Q: The target is gluconolactonase from Zymomonas mobilis: NGSTIGKITKFSPRLDAILDVSTPIEVIASDIQWSEGPVWVKNGNFLLFSDPPANIMRKWTPDAGVSIFLKPSGHAEPIPAGQFREPGSNGMKVGPDGKIWVADSGTRAIMKVDPVTRQRSVVVDNYKGKRFNSPNDLFFSKSGAVYFTDPPYGLTNLDESDIKEMNYNGVFRLSPDGRLDLIEAGLSRPNGLALSPDETKLYVSNSDRASPNIWVYSLDSNGLPTSRTLLRNFRKEYFDQGLAGLPDGMNIDKQGNLFASAPGGIYIFAPDGECLGLISGNPGQPLSNCCFGEKGQTLFISASHNVVRVRTKTFG

The starting nanobody, numbered sequentially like the target, is: QVQLQESGGGLVQPGSSLRLSCAASGFTFSNYWMHWVRQAPGKGPEWVSIISRKGSTTSYETSVKGRFSISRDNPSKTLYLQMNSLRPEDSAVYYCARESGFDRSESETYYFDYRGQGTQVTVSS

Predicted starting complex, target first:
């Protein structure tokens, strides 16, 4: 009901094609334990988002507000004592099959959910016989391949978890025919990811305060990385400025502008890497992930205990 | 000027119940998410439970879920923790805490700008 947070900061006049800095950051949901992984479901016109520590997937519509879509959203109850920090679902996308594909931290799998029946099924839960850590986010190519990240955030003690089977935190690609490739094993905290519209680049965030980076991978014709470059390091924003957050979720518009969570909020990068603007929450309030929805000109943002929205000129 | 005062602890046998209270003053209680945190001797603080501003959302550390219940009464500015089926490993000083911020990249998820002096809970045979 009409409340707003934060502000939008312009760093380049090129932002004017993307959004108006006077556009309000509207609160559409409150009283969320921790909002994550928003996804717009076009067929039915509603938003889903995860509450990973609460083990709930929530639904929002403008008419009905927030309701429970799935509980549990991730790990079945009872939760094994001492094993999970975040037993719920996290990142979500609508797949080519019209189902909700879920980076399910608590189930330790990529899952899919029928948006009508709400039935859940496993897509993939292991690589070469070892269980995933706690998948966090995912992104589809046009061909239906899915890239996803596997940091340890769902597991108690993170890298030192008693149940962790892999000695790395991977980025994976699952092809439409079911082939699973480990495409990056060297990041400490791989988190959000997105493909450029021409699919020559894969963006991956690293949520480690020691190495708070957004990386850009060049992809070959098989969708596999051949090299990487640094888009941005956020140590100054995190340590010197004390801004809330770490590199986290991201999404991309049809023009290739990257909307990426990092210390301070959602940064907007042009395809050439220029930083155009920043969408910020209130002081101390991280903005963790985002998705485009409605008719493609609404950016929904997970903002800790809130979900917010911003109207854009660009199309997601 | 902000004050949080816990009470209701005690020495009990395993399987017993206790109800902790936290009296708040010096701030608008209903504007804050509130938590219970506990600390056993020689150990670091352990997060126990969270409740939203209106009490509509609650969550619990996995070892206490199903046994502990957090609640609040905003008119009386009081936070509660009902603890059932107590075990020796629940022995600790229990603190109520006011949430000030949040960082999910660390092992500690919540920042607290105030906590009380605590109330001792001891569960022994």
């Amino acid at each position: 009901n009409g409340s707003t947070i934060g502000k939008i900061t312009k760093f380049s006049p090129r932002l004017d094609a993307i959004l108006d800095v006077s556009t309000p950051i509207e609160v559409i949901a409150s009283d969320i334990q921790w909002s994550e992984g928003p996804v717009w479901v076009k067929n039915g016109n509603f938003l889903l988002f995860s509450d990973p520590p609460a083990n709930i997937m929530r639904k929002w519509t403008p008419d009905a507000g927030v309701s429970i879509f799935l509980k549990p959203s991730g790990h079945a109850e009872p939760i094994p004592a001492g094993q999970f920090r975040e037993p719920g679902s996290n990142g979500m996308k609508v797949g080519p099959d019209g189902k909700i594909w879920v980076a399910d931290s608590g189930t330790r799998a990529i899952m899919k959910v029928d948006p009508v029946t709400r039935q859940r099924s496993v897509v993939v839960d292991n690589y070469k016989g070892k269980r995933f850590n706690s998948p966090n986010d995912l992104f589809f190519s046009k061909s239906g391949a899915v890239y996803f990240t596997d940091p340890p955030y769902g597991l108690t003690n993170l890298d030192e978890s008693d149940i962790k089977e892999m000695n790395y935190n991977g980025v994976f690609r699952l092809s439409p025919d079911g082939r699973l490739d480990l495409i990056e094993a060297g990041l400490s905290r791989p988190n959000g990811l997105a493909l450029s519209p021409d699919e020559t680049k894969l963006y991956v965030s690293n949520s480690d305060r020691a190495s708070p980076n957004i990386w850009v991978y060049s992809l070959d014709s098989n969708g596999l990385p051949t090299s990487r470059t640094l888009l941005r390091n956020f140590r100054k924003e995190y340590f010197d400025q004390g801004l809330a957050g770490l590199p986290d979720g991201m999404n991309i518009d049809k023009q290739g502008n990257l909307f990426a969570s990092a210390p301070g909020g959602i940064y907007i990068f042009a395809p050439d890497g220029e930083c155009l603007g920043l969408i910020s929450g209130n002081p101390g309030q991280p903005l963790s992930n985002c998705c485009f929805g409605e008719k493609g000109q609404t950016l929904f943002i997970s903002a800790s205990h809130n979900v917010v929205r911003v109207r854009t000129k660009t199309f997601g | 000027q902000v004050q949080l005062q816990e009470s209701g602890g005690g020495l009990v046998q395993p399987g017993s119940s206790l109800r902790l209270s936290c009296a708040a003053s010096g701030f608008t209680f209903s504007n804050y998410w509130m938590h219970w945190v506990r600390q056993a001797p020689g150990k670091g603080p352990e997060w126990v439970s969270i409740i939203s501003r209106k009490g509509s959302t609650t969550s619990y550390e996995t070892s206490v879920k199903g046994r502990f219940s957090i609640s609040r009464d905003n008119p009386s500015k009081t936070l509660y923790l009902q603890m059932n089926s107590l075990r020796p490993e629940d022995s600790a000083v229990y603190y109520c805490a006011r949430e000030s911020g949040f960082d999910r990249s660390e092992s500690e998820t919540y920042y607290f700008d105030y906590r009380g002096q605590g109330t001792q809970v001891t569960v022994s045979s």

A: Every structure and binding change here is a computational prediction, not a measurement.

Q: The binder's Glu108, in CDR3, has no steady contact with the target. Is Glu108 to Asn predicted to weaken or strengthen binding?

A: Neither; it's steady. Asn108 finds no lasting partner either, and the starting design remains the current lead.

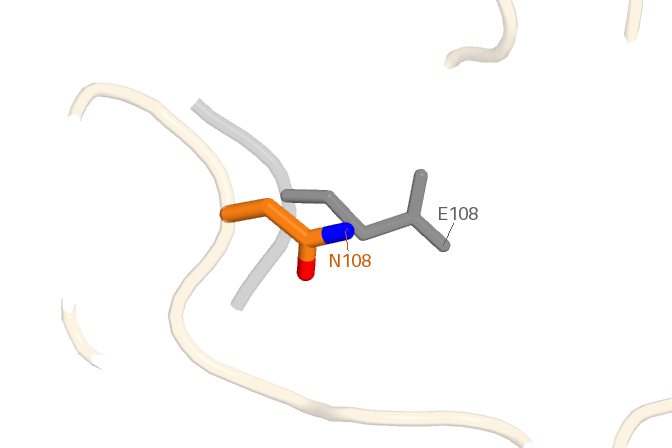
Glu108 to Asn, with the old side chain gray and the new one orange; target residues, blue in other close-ups, are too distant to draw. Dashes in these pictures mark polar contacts in a single prediction; the discussion ignores those that don't recur across predictions.

Q: Ile50, in CDR2, rests against the target's Gln33. Up, down or flat: predicted binding after Ile50 to His?

A: Down, so Ile50 stays. The variant cannot be placed reliably on the target, so there are no new contacts to interpret. A polar ring may fit poorly where the branched hydrocarbon sits.

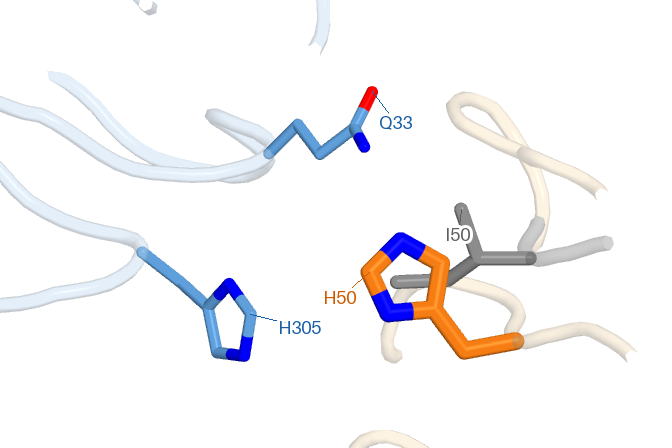
Ile50 to His, with the target's Gln33 and His305.

Q: If we introduce Glu108 to Gln, back at that CDR3 position without a steady partner, should we expect the binder to improve?

A: Yes, improvement is expected, and this becomes the current lead. Gln108 has no steady partner either, so the contacts don't explain the gain. Nor does losing the negative charge alone, since Asn also removes it.

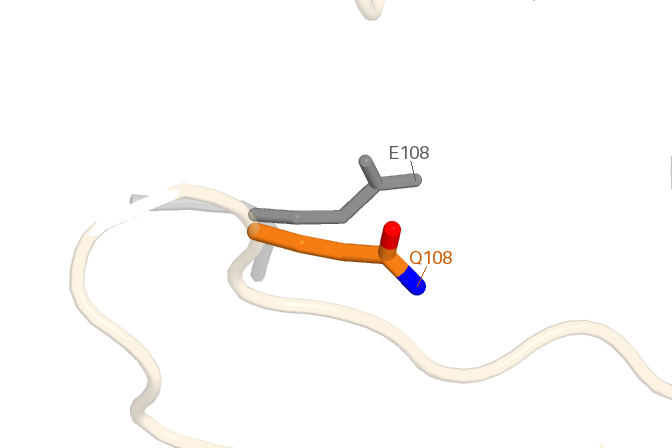
Glu108 to Gln, with no target residue near enough to draw.

Q: Phe102, in CDR3, lies against the target's Trp34 and Pro286. Does Phe102 to Ile weaken or strengthen modelled binding?

A: Neither, so Phe102 stays. Ile102 touches the target's Trp34 and His305, while the binder's Arg104 adds contacts with Pro53, Arg85 and Glu86. Another hydrophobic side chain seems to serve about equally well beside Trp34.

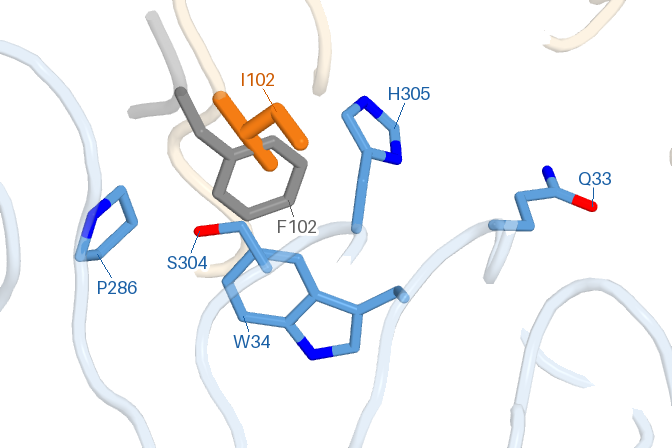
Phe102 to Ile, with the target's Trp34, Pro286 and His305.

Q: Ser105, also in CDR3, only grazes the target's Arg209. Is predicted binding up, down or flat after Ser105 to Lys?

A: Down, and the substitution is dropped. Lys105 forms a salt bridge with the target's Asp248, touches Tyr153 and Leu246, and makes a backbone hydrogen bond to Arg85. But the binder shifts, and its Ser59 and Asp103 lose hydrogen bonds to the target's Gln33 and Tyr238. The shift, or the cost of partly burying a charge, may outweigh the salt bridge.

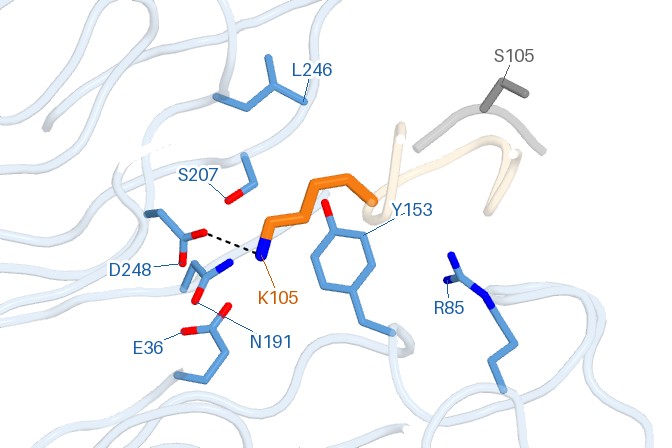
Ser105 to Lys, with the old binder overlaid on the new pose and the target's Arg85, Tyr153, Leu246 and Asp248.

Q: Should we expect improvement from Ser105 to Phe, replacing that same serine near the target's Arg209?

A: Yes, predicted binding improves, making this the current lead. Phe105 nestles against the target's Tyr153, Ser207, Gly245, Leu246 and Asp248, with a backbone hydrogen bond to Arg85. The binder's Ser59 and Asp103 lose the same hydrogen bonds as with Lys, so those losses don't separate the two variants. More likely, this patch suits a broad, uncharged ring.

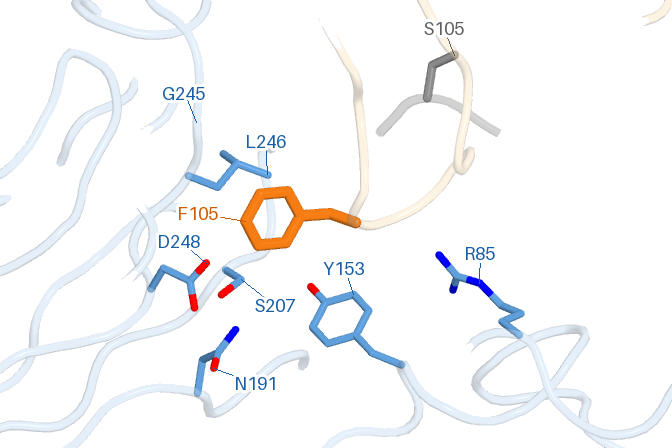
Ser105 to Phe, with the old binder overlaid on the new pose and the target's Tyr153, Ser207, Gly245, Leu246 and Asp248.

Q: Ser52, in CDR2, touches the target's Asp31 and hydrogen-bonds to it. Does Ser52 to Lys weaken or strengthen binding?

A: It weakens predicted binding greatly, so Ser52 stays. No trustworthy bound arrangement emerges. Although lysine complements aspartate in charge, there is probably too little room here for its long side chain.

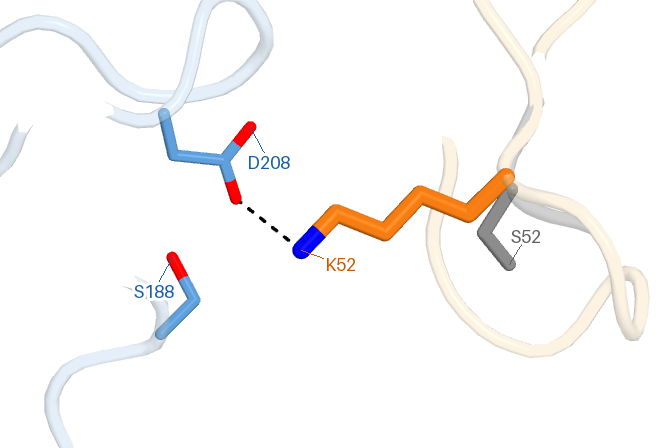
Ser52 to Lys, with the old binder overlaid on the new pose and the target's Ser188 and Asp208.

Q: Lys54, in the same loop, also leans on the target's Asp31. Up, down or flat: computed binding after Lys54 to Ser?

A: Flat, leaving the current lead unchanged. Ser54 gains a hydrogen bond to Asp31 while the binder's Ser56 loses one. These and other contact changes may roughly cancel.

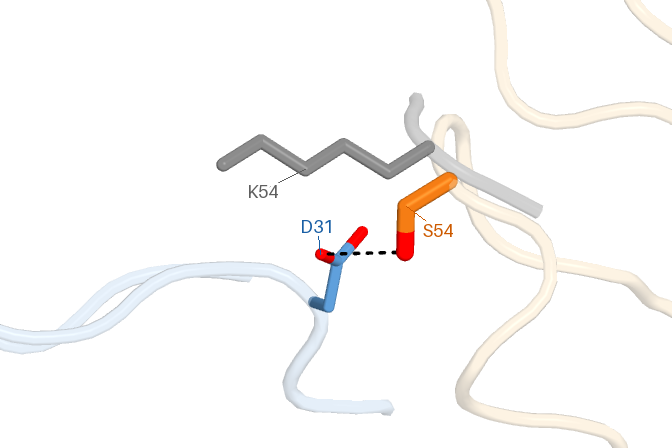
Lys54 to Ser, with the target's Asp31.

Q: If we introduce Lys54 to Thr at that Asp31 contact instead, should we expect a better binder?

A: Yes, a slight improvement is expected, and this is now the current lead. Thr54 both hydrogen-bonds to Asp31 and sits snugly against it. Its extra methyl group may supply packing that serine lacks.

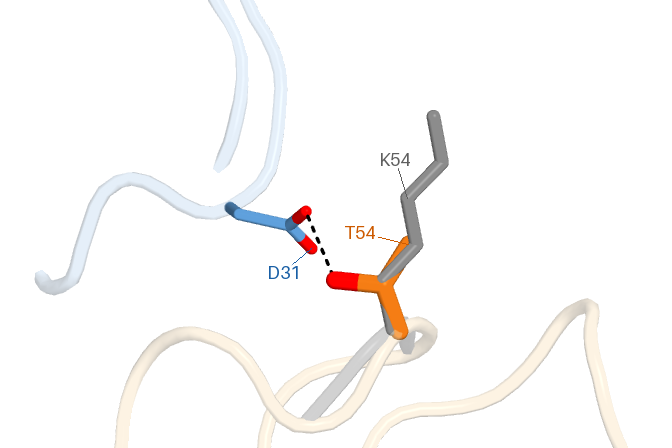
Lys54 to Thr, with the target's Asp31.

Q: Ser59, in CDR2, just brushes the target's Gln33, and the binder's Phe102 rests on Trp34. Together, do Ser59 to Glu and Phe102 to His weaken or strengthen binding?

A: They are predicted to weaken it, and neither is kept. Glu59 touches Gln33, while His102 leaves Trp34 for the target's Tyr238 and Gly242, hydrogen-bonding to the Tyr238 backbone. The binder shifts, gaining backbone hydrogen bonds through CDR3, but its Trp33, Ser52 and Thr54 lose contacts with the target's Asp31 and Ile32. Loosening that grip may be the cost, though neither substitution can be blamed alone.

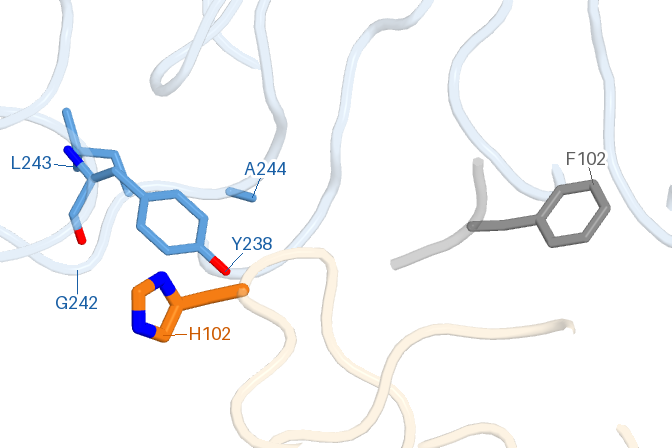
Phe102 to His, with the old binder overlaid on the new pose and the target's Tyr238, Gly242, Leu243 and Ala244.

Q: From those same contacts with the target's Gln33 and Trp34, is predicted binding up, down or flat after Ser59 to Asn with Phe102 to Tyr?

A: Up, and both join the current lead. Asn59 lies against the target's Gln33 and hydrogen-bonds to it and to the backbone of Pro53, while Tyr102 stays on Trp34. The binder's Ile50 and Tyr110 also engage Gln33, though its Phe105 loses the backbone bond to Arg85. The richer network around Gln33 plausibly helps, but the credit belongs to the pair.

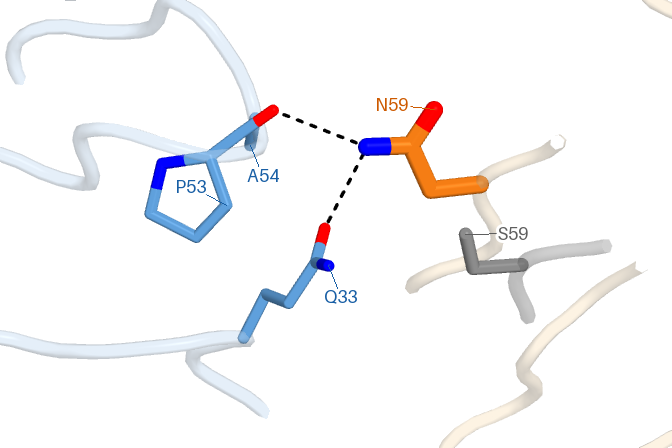
Ser59 to Asn, with the target's Gln33, Pro53 and Ala54.

Q: Phe105 covers the target's Tyr153, Ser207, Gly245, Leu246 and Asp248. Should we expect Phe105 to Val to improve the binder?

A: No, expect a decline, so Phe105 stays. Val105 still meets Tyr153, Ser207 and Leu246 but misses Gly245 and Asp248, and new contacts between the binder's Gln108 and the target's Glu86 don't make up the difference. The patch appears to need size as well as hydrophobic character.

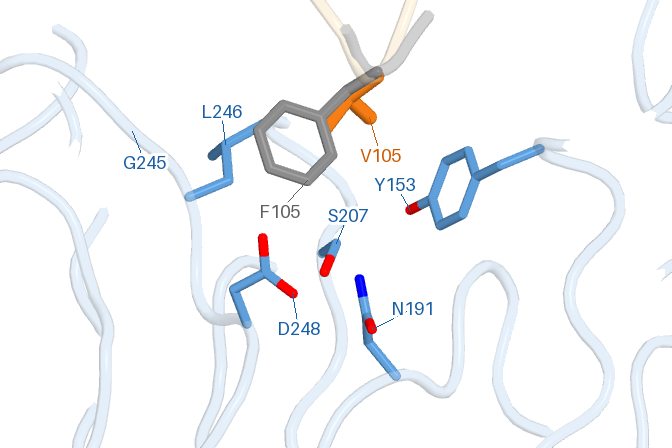
Phe105 to Val, with the target's Tyr153, Ser207, Gly245, Leu246 and Asp248.

Q: Arg104, in CDR3, forms salt bridges with the target's Glu36, Glu86 and Asp248, lies against Trp34 and makes a backbone hydrogen bond to Arg85. Does Arg104 to Lys weaken or strengthen predicted binding?

A: Neither; it holds steady, and Arg104 stays. Lys104 gives up Trp34 and Glu86 but keeps the links to Glu36, Asp248 and Arg85, while the binder's Tyr102 picks up a hydrogen bond to Glu86. Positive charge is probably what matters most in this acidic cluster.

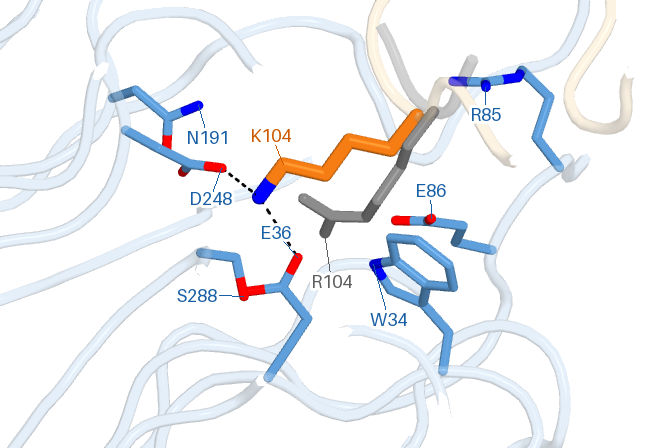
Arg104 to Lys, with the target's Trp34, Glu36, Arg85, Glu86 and Asp248.

Q: Thr54 touches and hydrogen-bonds to the target's Asp31. Up, down or flat: modelled binding after Thr54 to Arg?

A: Flat, so Thr54 stays. Arg54 forms a salt bridge with Asp31, but the binder's Arg104 loses its bridge to Glu86, which may make this an even trade.

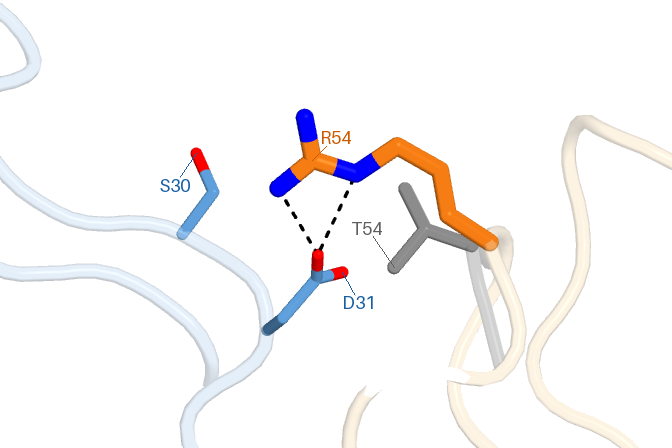
Thr54 to Arg, with the target's Ser30 and Asp31.

Q: Which design ranks highest overall?

A: The one carrying Lys54 to Thr, Ser59 to Asn, Phe102 to Tyr, Ser105 to Phe and Glu108 to Gln. It is predicted to bind far better than the start, and its interface is modelled with confidence.

Its sequence is: QVQLQESGGGLVQPGSSLRLSCAASGFTFSNYWMHWVRQAPGKGPEWVSIISRTGSTTNYETSVKGRFSISRDNPSKTLYLQMNSLRPEDSAVYYCARESGYDRFESQTYYFDYRGQGTQVTVSS

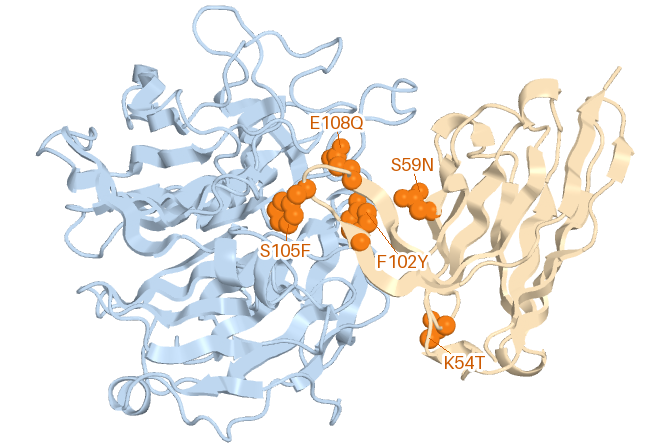
The whole final complex, with the target pale blue, the binder pale orange and side chains that differ from the start as orange spheres.

Q: What does this target want from a binder?

A: The predictions favor a close fit to the target's loop from Asp31 to Trp34. The binder's Trp33, in CDR1, lies along it, and small hydroxyl side chains at 52, 54, 56 and 57 surround Asp31, although 54 also tolerates long, positive ones. The binder's Ile50, Asn59 and Tyr110 hold Gln33, and its Glu99 hydrogen-bonds to nearby His305. Position 102 suits a side chain that can cover Trp34: Phe, Ile or, alongside Asn59, Tyr.

Further along CDR3, they favor a positive charge at 104 for the target's Glu36 and Asp248, and a large aromatic ring at 105 against Tyr153 and Leu246. Gln is preferred at 108, where it ends up touching the target's Arg85 and hydrogen-bonding to the Tyr153 backbone, though its benefit appears before those contacts do.

They disfavor Lys at 52 above all, along with His at 50, Lys or Val at 105, and Glu59 combined with His102.